# A nanobody against a Pseudomonas ParB/Sulfiredoxin domain protein

The target is a ParB/Sulfiredoxin domain-containing protein from Pseudomonas. Its site spans two helical stretches and nearby loops, mixing charged and hydrophobic side chains.

Target sequence: MEHGYQIALRPICEVLQSEQVDPVNVTMLRESIIRAGHWLEPIIVERSQGIVMDGNHRFNAALQLGLKRVPCIQLDYTDPRVCVRHWQTGQAFEVARIFTTIARGEIFPYKTTRHAFDPALPVVAIPLEHLYA

Starting nanobody: QVQLQESGGGLVQAGSSLRLACAATGSLVKFRYMGWYRQAPGKQRGMVAIIARSGSSNYADSVKGRFTISRDNAKNTVYLQMNSLKPEDTATYYCHALEDNPLSSDLYGPEYWGQGTQVTVSS

Predicted complex (target, then binder):
């Protein structure tokens, strides 16, 4: 019964959005986070540069809340627990393209990549007051 | 239309146990996570426990070690075993469920709330 994922609080300024988001869903997410009073689902980021693998909407909700840190799971793309594919076709997505796109200051259109994680990602329960400082 | 029905609340003495249950009625939807929240008079509603479909769970600090959340995915039912109850646990307990969004794992589906069940812990 061991997932092996480590949770780290990462300064939000070190996290890089990777895909466009739907602003209506960001608002719904923000309100859900406020109601819970806790951060529940970590943002999954590439370890070295903080490129979001999963959680672009949660990242934007954190920005709207004025959080200074976000709970993250940090992975390398070589980690066998993560796999990235094209959203529409399911074909393997070239990881180098992710790094080059973000390095150019660009982000992908909504629904471009699909990251899968095995074992399943854990839930956390980090009080929001711990994330403002 | 999904409805959440709580049961198992009541008046108990400090140190006692209670088991809450919450079932989704008329529903075949898959829930990303289910959980329990509580609200004491004059306070904001706050998270008590959450459990994902995988069985991954977590708790507010005030209940860790005393409360255990579990779920039966086949019945769309979530349980809260509350041991060593304290007067501070007195509250209305609300079941919460978040529907999976079939279009994207990065999005939440609709949220559902139960009507609440009262737990009163006397000293």
């Amino acid at each position: 019964m061991e997932h092996g994922y480590q949770i780290a609080l990462r300064p939000i300024c070190e996290v890089l959005q990777s895909e466009q988001v739907d602003p209506v869903n960001v608002t719904m997410l923000r309100e859900s986070i406020i109601r819970a009073g806790h951060w529940l689902e970590p943002i999954i980021v590439e370890r070295s540069q903080g490129i979001v693998m999963d959680g672009n909407h949660r990242f934007n909700a954190a920005l709207q809340l004025g959080l200074k840190r976000v709970p993250c799971i940090q992975l390398d793309y070589t980690d066998p627990r993560v796999c990235v594919r094209h959203w529409q076709t399911g074909q393997a997505f070239e990881v180098a393209r992710i790094f080059t796109t973000i390095a150019r200051g660009e982000i992908f259109p909504y629904k471009t990549t699909r990251h899968a994680f095995d074992p399943a990602l854990p839930v956390v329960a980090i009080p929001l007051e711990h994330l403002y400082a | 239309q999904v409805q959440l029905q709580e049961s198992g609340g009541g008046l108990v003495q400090a140190g006692s146990s209670l088991r809450l249950a919450c079932a989704a009625t008329g529903s075949l939807v898959k829930f990303r996570y289910m959980g329990w929240y509580r609200q004491a008079p004059g306070k904001q509603r706050g998270m008590v426990a959450i459990i994902a479909r995988s069985g991954s769970s977590n708790y507010a600090d005030s209940v860790k070690g005393r409360f255990t959340i579990s779920r039966d995915n086949a019945k769309n039912t979530v349980y809260l075993q509350m041991n060593s109850l304290k007067p501070e646990d007195t509250a209305t307990y609300y079941c919460h469920a978040l529907e999976d969004n079939p279009l994207s794992s990065d999005l939440y589906g609709p949220e559902y709330w139960g009507q609440g069940t009262q737990v009163t812990v006397s000293s």

All structures here are predicted, and every effect on binding is a model's judgment of the interface, not a measurement. Each variant is built on and compared with the template, the best design so far. Numbering runs sequentially along each chain rather than following an antibody scheme.

## The CDR2 and CDR3 surfaces

What do S57D and L103Q do together? The variant outperforms the starting design in silico and becomes the template. Before and after, binder position 57 only grazes target Val123, and position 103 target Trp87 and Lys111. Framework Met47 gains a backbone hydrogen bond with target Ala36, but neither replacement can be credited alone.

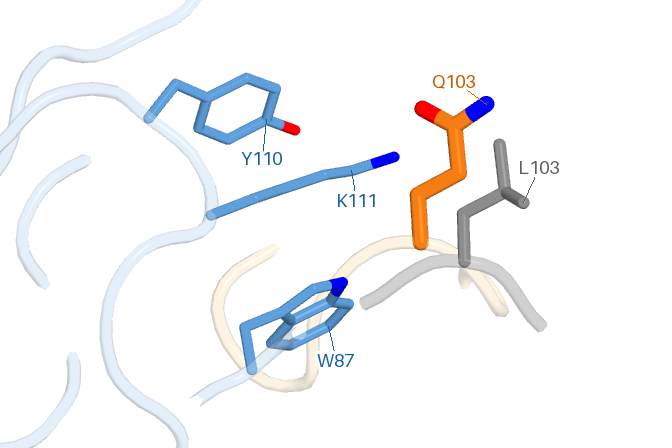
L103Q near target Trp87, Tyr110 and Lys111, with the old side chain gray, the new one orange and target residues blue. Throughout, dashed lines are the polar contacts of just the one model drawn; the text goes by what most predictions agree on, which may be fewer bonds.

How do S54K and S56T fare? They underperform heavily in silico. Binder Ser54 brushed target Ala120 and Leu121, and Ser56 hydrogen-bonded to the target's Val123 backbone. Neither new residue holds a steady contact, although threonine retains a hydroxyl.

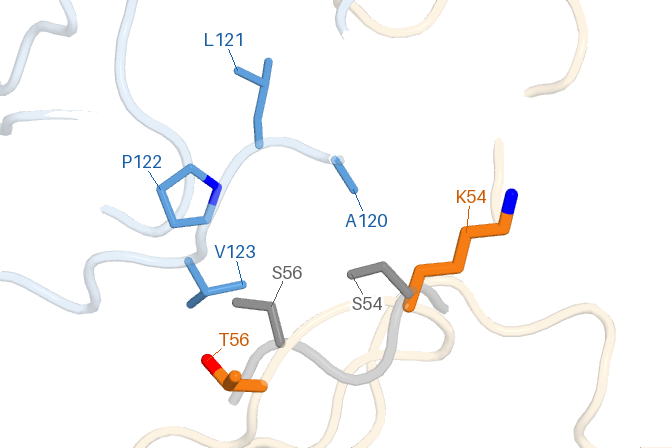
S56T and S54K beside target Ala120 through Val123.

What about I50V with S104N? The variant ties in silico, so the template stays. Valine, like isoleucine, rests against target Leu40 and Val123. Binder position 104 trades packing on target Trp87 for a hydrogen bond to Tyr110, while binder Asp106 loses some contacts.

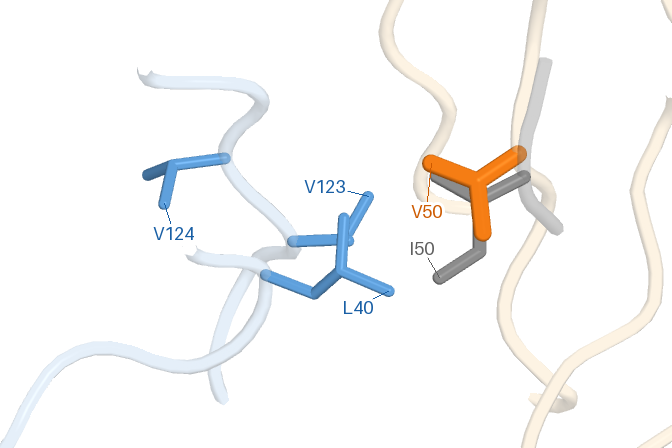
I50V with target Leu40, Val123 and Val124.

What happens with L107P in CDR3? In silico, it underperforms by a wide margin. Leucine lay against target Asn25 and His57; proline meets target Glu41 instead, and binder Tyr108 loses its hydrogen bond to that glutamate. Proline's constrained backbone probably reshapes the loop.

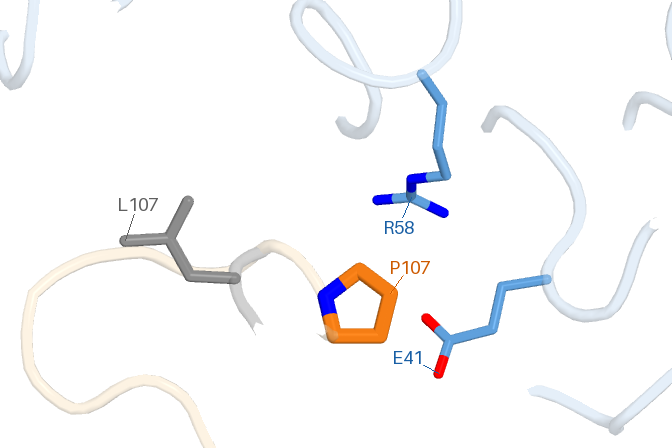
L107P near target Glu41 and Arg58, with the old binder laid onto the new pose.

Where do S54D and Q103L lead? This variant greatly underperforms in silico. Binder position 54 loses its faint contacts, the restored Leu103 only skims the target, and binder Ser56 and Met47 lose their hydrogen bonds. Both variants that charge position 54 fare badly, but each includes another replacement.

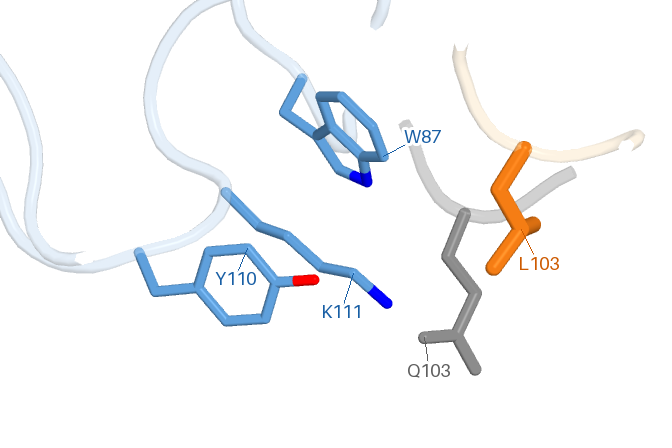
Q103L near target Trp87, Tyr110 and Lys111.

How does N58S behave alongside D106E? The pair underperforms in silico, and the pose shifts. Serine gives up binder Asn58's hydrogen bond to the target's Val123 backbone. Binder Asp106 formed a salt bridge with target Arg58 and hydrogen bonds to the backbone of Gly55, Asn56 and His57; glutamate merely leans on His57. Charge alone appears insufficient here.

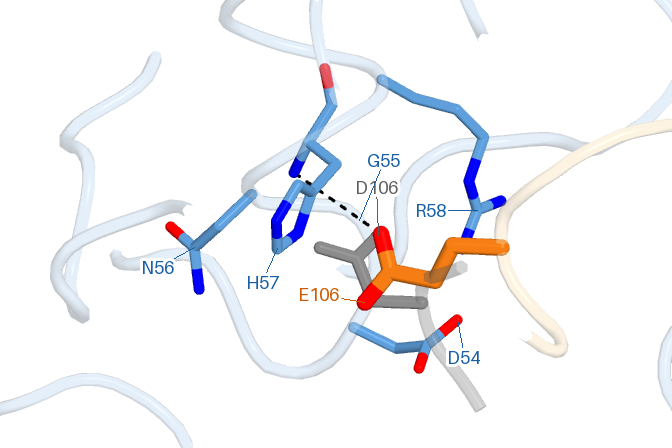
D106E with target Asp54 through Arg58.

## CDR2 and the target's Val123 stretch

What does N58I do alone? It underperforms sharply in silico. Isoleucine covers target Val123, Val124 and Ala125 as asparagine did, but its side chain cannot hydrogen-bond to the Val123 backbone. Even this hydrophobic stretch seems to need a polar partner for its exposed main chain.

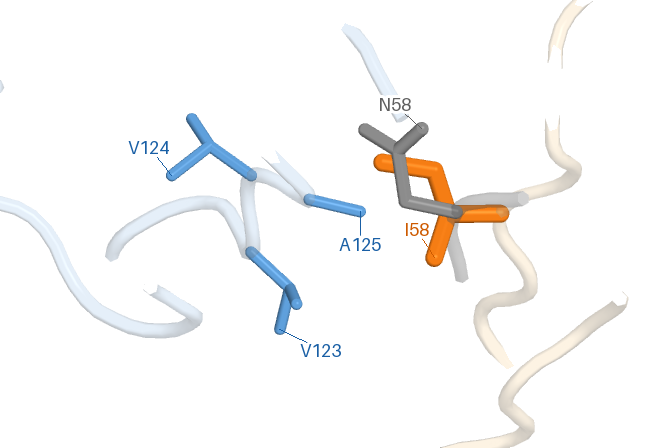
N58I against target Val123, Val124 and Ala125.

And D57M with S104I? The template is far ahead: the variant underperforms in silico. Methionine, like aspartate, hardly reaches target Val123, and binder position 104 moves from target Trp87 to Lys111. Both replacements swap polar for hydrophobic side chains, but the contacts do little to explain the size of the loss.

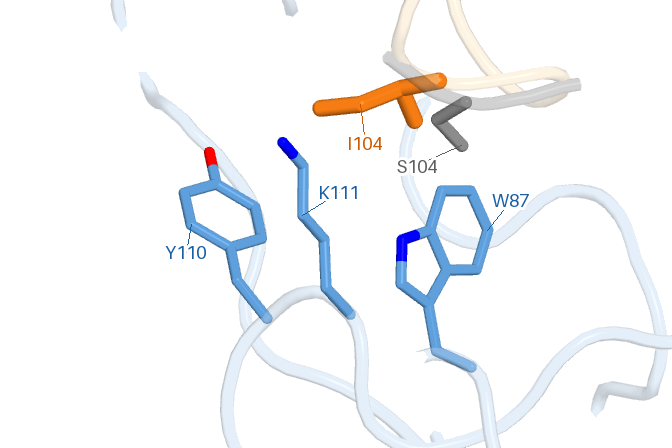
S104I near target Trp87, Tyr110 and Lys111.

What comes of I50L and S56G? The variant markedly underperforms in silico. Leucine keeps target Val123 but loses Leu40, and glycine lacks serine's hydrogen bond to Val123. Since valine kept both packing contacts, branching near the backbone may suit binder position 50, though S56G could account for the outcome.

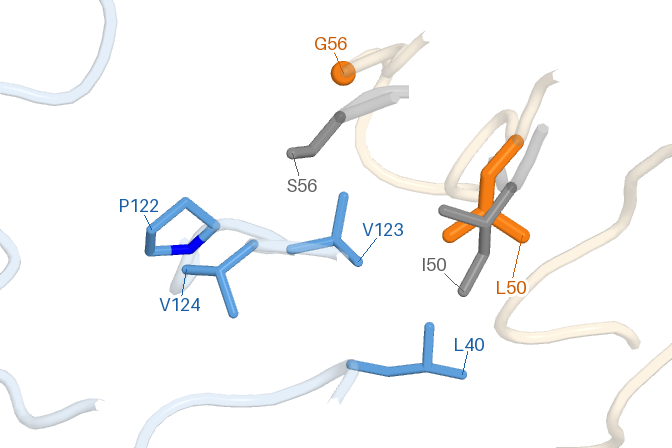
I50L and S56G with target Leu40, Pro122, Val123 and Val124.

## CDR1 and the length of CDR3

How does R32P combine with N58I? Together they underperform severely in silico, and the model cannot place the binder reliably. Proline cannot form binder Arg32's salt bridge with target Glu41. However, N58I was already very costly alone, so R32P cannot take all the blame.

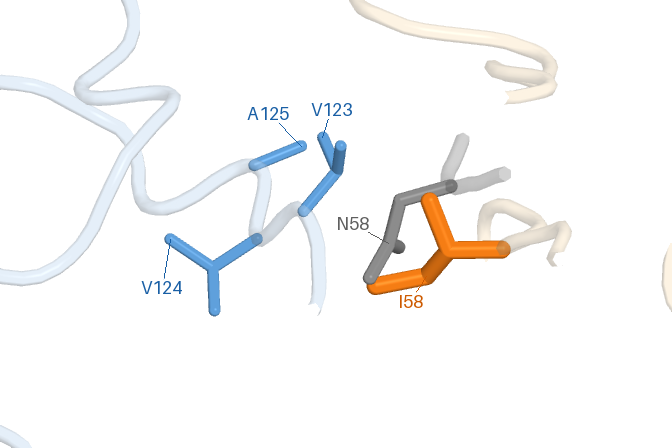
N58I beside target Val123, Val124 and Ala125.

What follows from V29S and P102D? This pair outperforms the template in silico and is carried forward. Neither binder position touches the target steadily, before or after, so contacts do not explain the gain. An effect on loop shape or overall charge is possible.

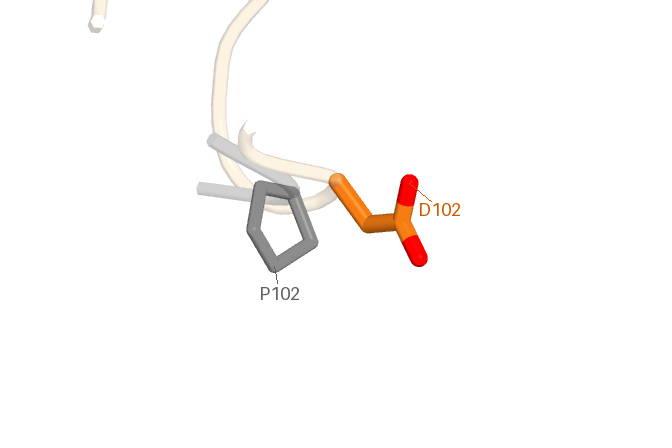
P102D, with no target residue close enough to draw.

How do R32L and Y108W compare? They underperform badly in silico, leaving the pose uncertain. Binder Arg32 and Tyr108 both bonded to target Glu41, and the tyrosine also lay against target Leu29 and Ser32. Removing both the charge and the hydroxyl plausibly leaves Glu41 poorly partnered.

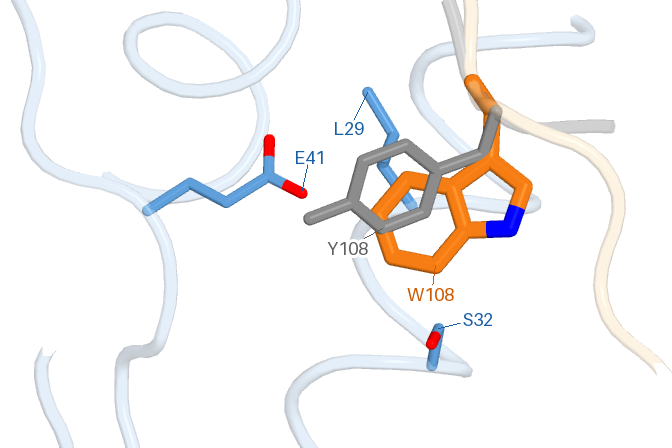
Y108W with target Leu29, Ser32 and Glu41.

What about S56V with Y108Q? In silico, the variant underperforms substantially. Valine loses serine's packing on target Pro122 and its bond to Val123. Glutamine touches target Met28 and Leu29 and hydrogen-bonds to Asn25 and Ser32, but no longer to Glu41. The new contacts apparently cannot offset those lost.

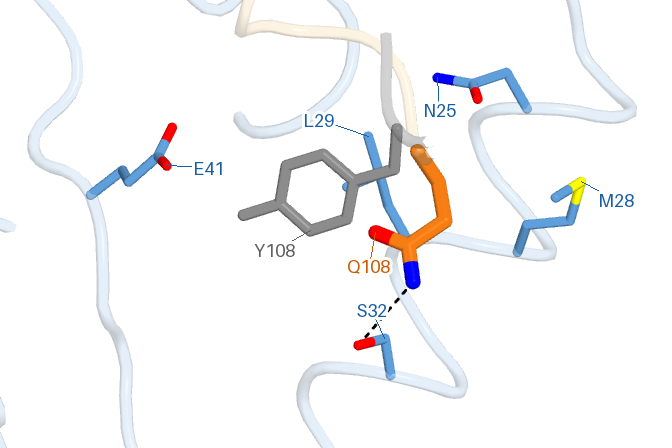
Y108Q among target Asn25, Met28, Leu29, Ser32 and Glu41.

What is the effect of D106Y and E111Y? The variant underperforms drastically in silico, with no dependable binding pose. Tyrosines remove the charges that paired binder Asp106 with target Arg58 and binder Glu111 with target Arg35. Their bulk may also interfere.

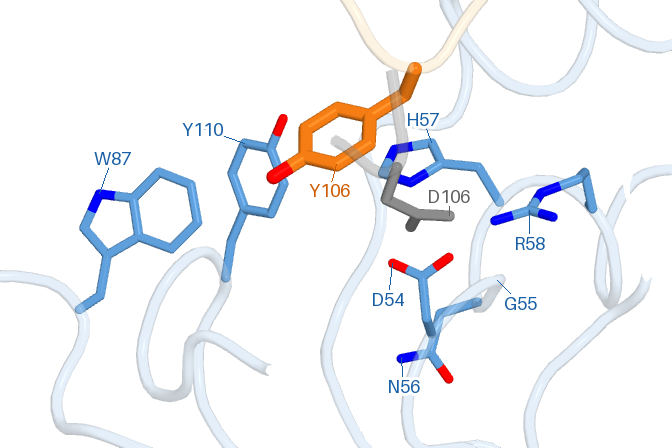
D106Y near target Asp54 through Arg58, Trp87 and Tyr110.

## CDR3 and the target's basic side chains

What does Q103D change? It draws level in silico and is not kept. Glutamine's hydrogen bond to target Lys111 becomes a salt bridge. Perhaps the added attraction only repays the cost of stripping water from the charges.

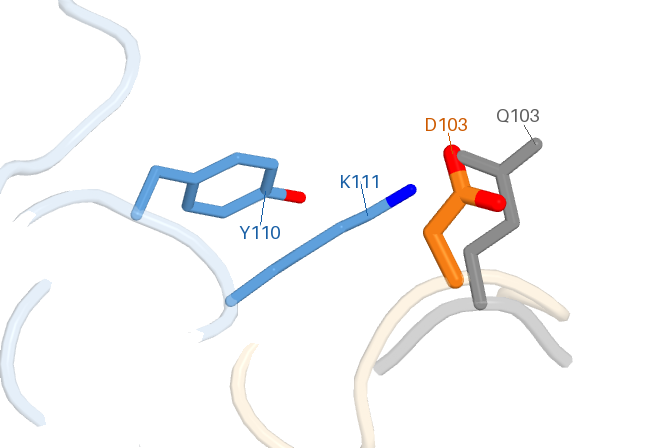
Q103D beside target Tyr110 and Lys111.

How does L98R fare? It outperforms the template in silico and takes its place. Leucine had no steady target contact, whereas arginine hydrogen-bonds to target Ser32. Binder Tyr108 leaves Ser32 and now packs against and hydrogen-bonds to target Arg58. These gains seem to outweigh placing a positive charge near target Arg35.

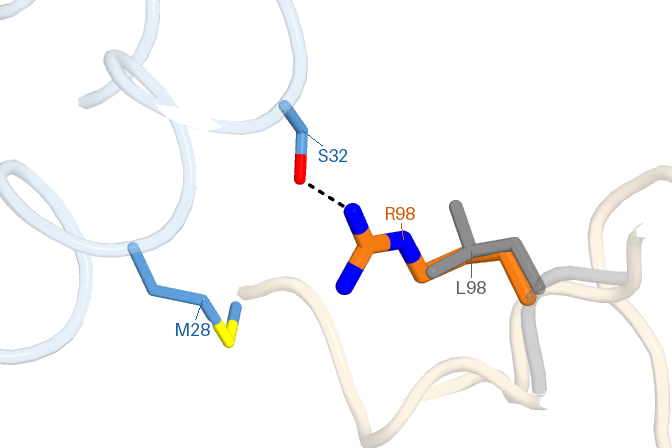
L98R with target Met28 and Ser32.

## The whole interface

The best design carries V29S, S57D, L98R, P102D and L103Q. It far outperforms the start in silico, and its interface is predicted with confidence.

Final nanobody: QVQLQESGGGLVQAGSSLRLACAATGSLSKFRYMGWYRQAPGKQRGMVAIIARSGSDNYADSVKGRFTISRDNAKNTVYLQMNSLKPEDTATYYCHAREDNDQSSDLYGPEYWGQGTQVTVSS

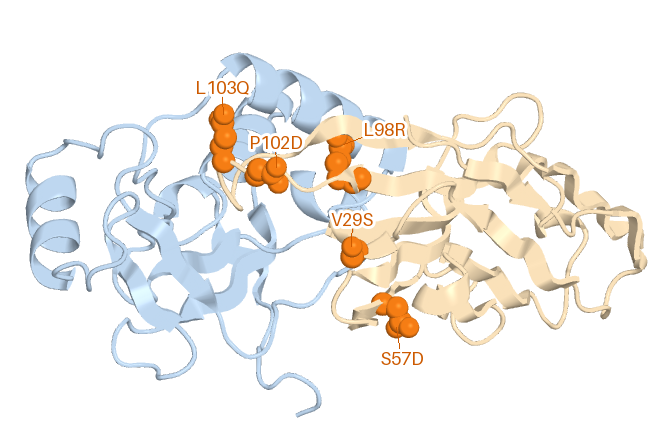
The final complex, with the target pale blue, the binder pale orange and side chains that differ from the start as orange spheres.

## What this target wants

Along the target's Val123 stretch, the predictions favor binder Ser56 and Asn58 to hydrogen-bond with the backbone, and isoleucine or valine at 50 to cover target Leu40 and Val123. Binder Tyr33, Tyr37 and Met47 supply further packing.

In CDR3, they favor Asp106 against the target's Gly55–Arg58 segment, Leu107 against target His57, and Arg98 reaching target Ser32. Binder Arg32 and Tyr108 partner target Glu41, binder Glu111 pairs with target Arg35, and glutamine or aspartate at 103 suits target Lys111.

The predictions argue most directly against proline at binder position 107 and isoleucine at 58. Evidence from paired replacements also discourages charging position 54, replacing Ser56, enlarging Asp106 or removing Glu41's partners. Overall, the modelled interface favors polar groups that reach specific target atoms over extra hydrophobic bulk.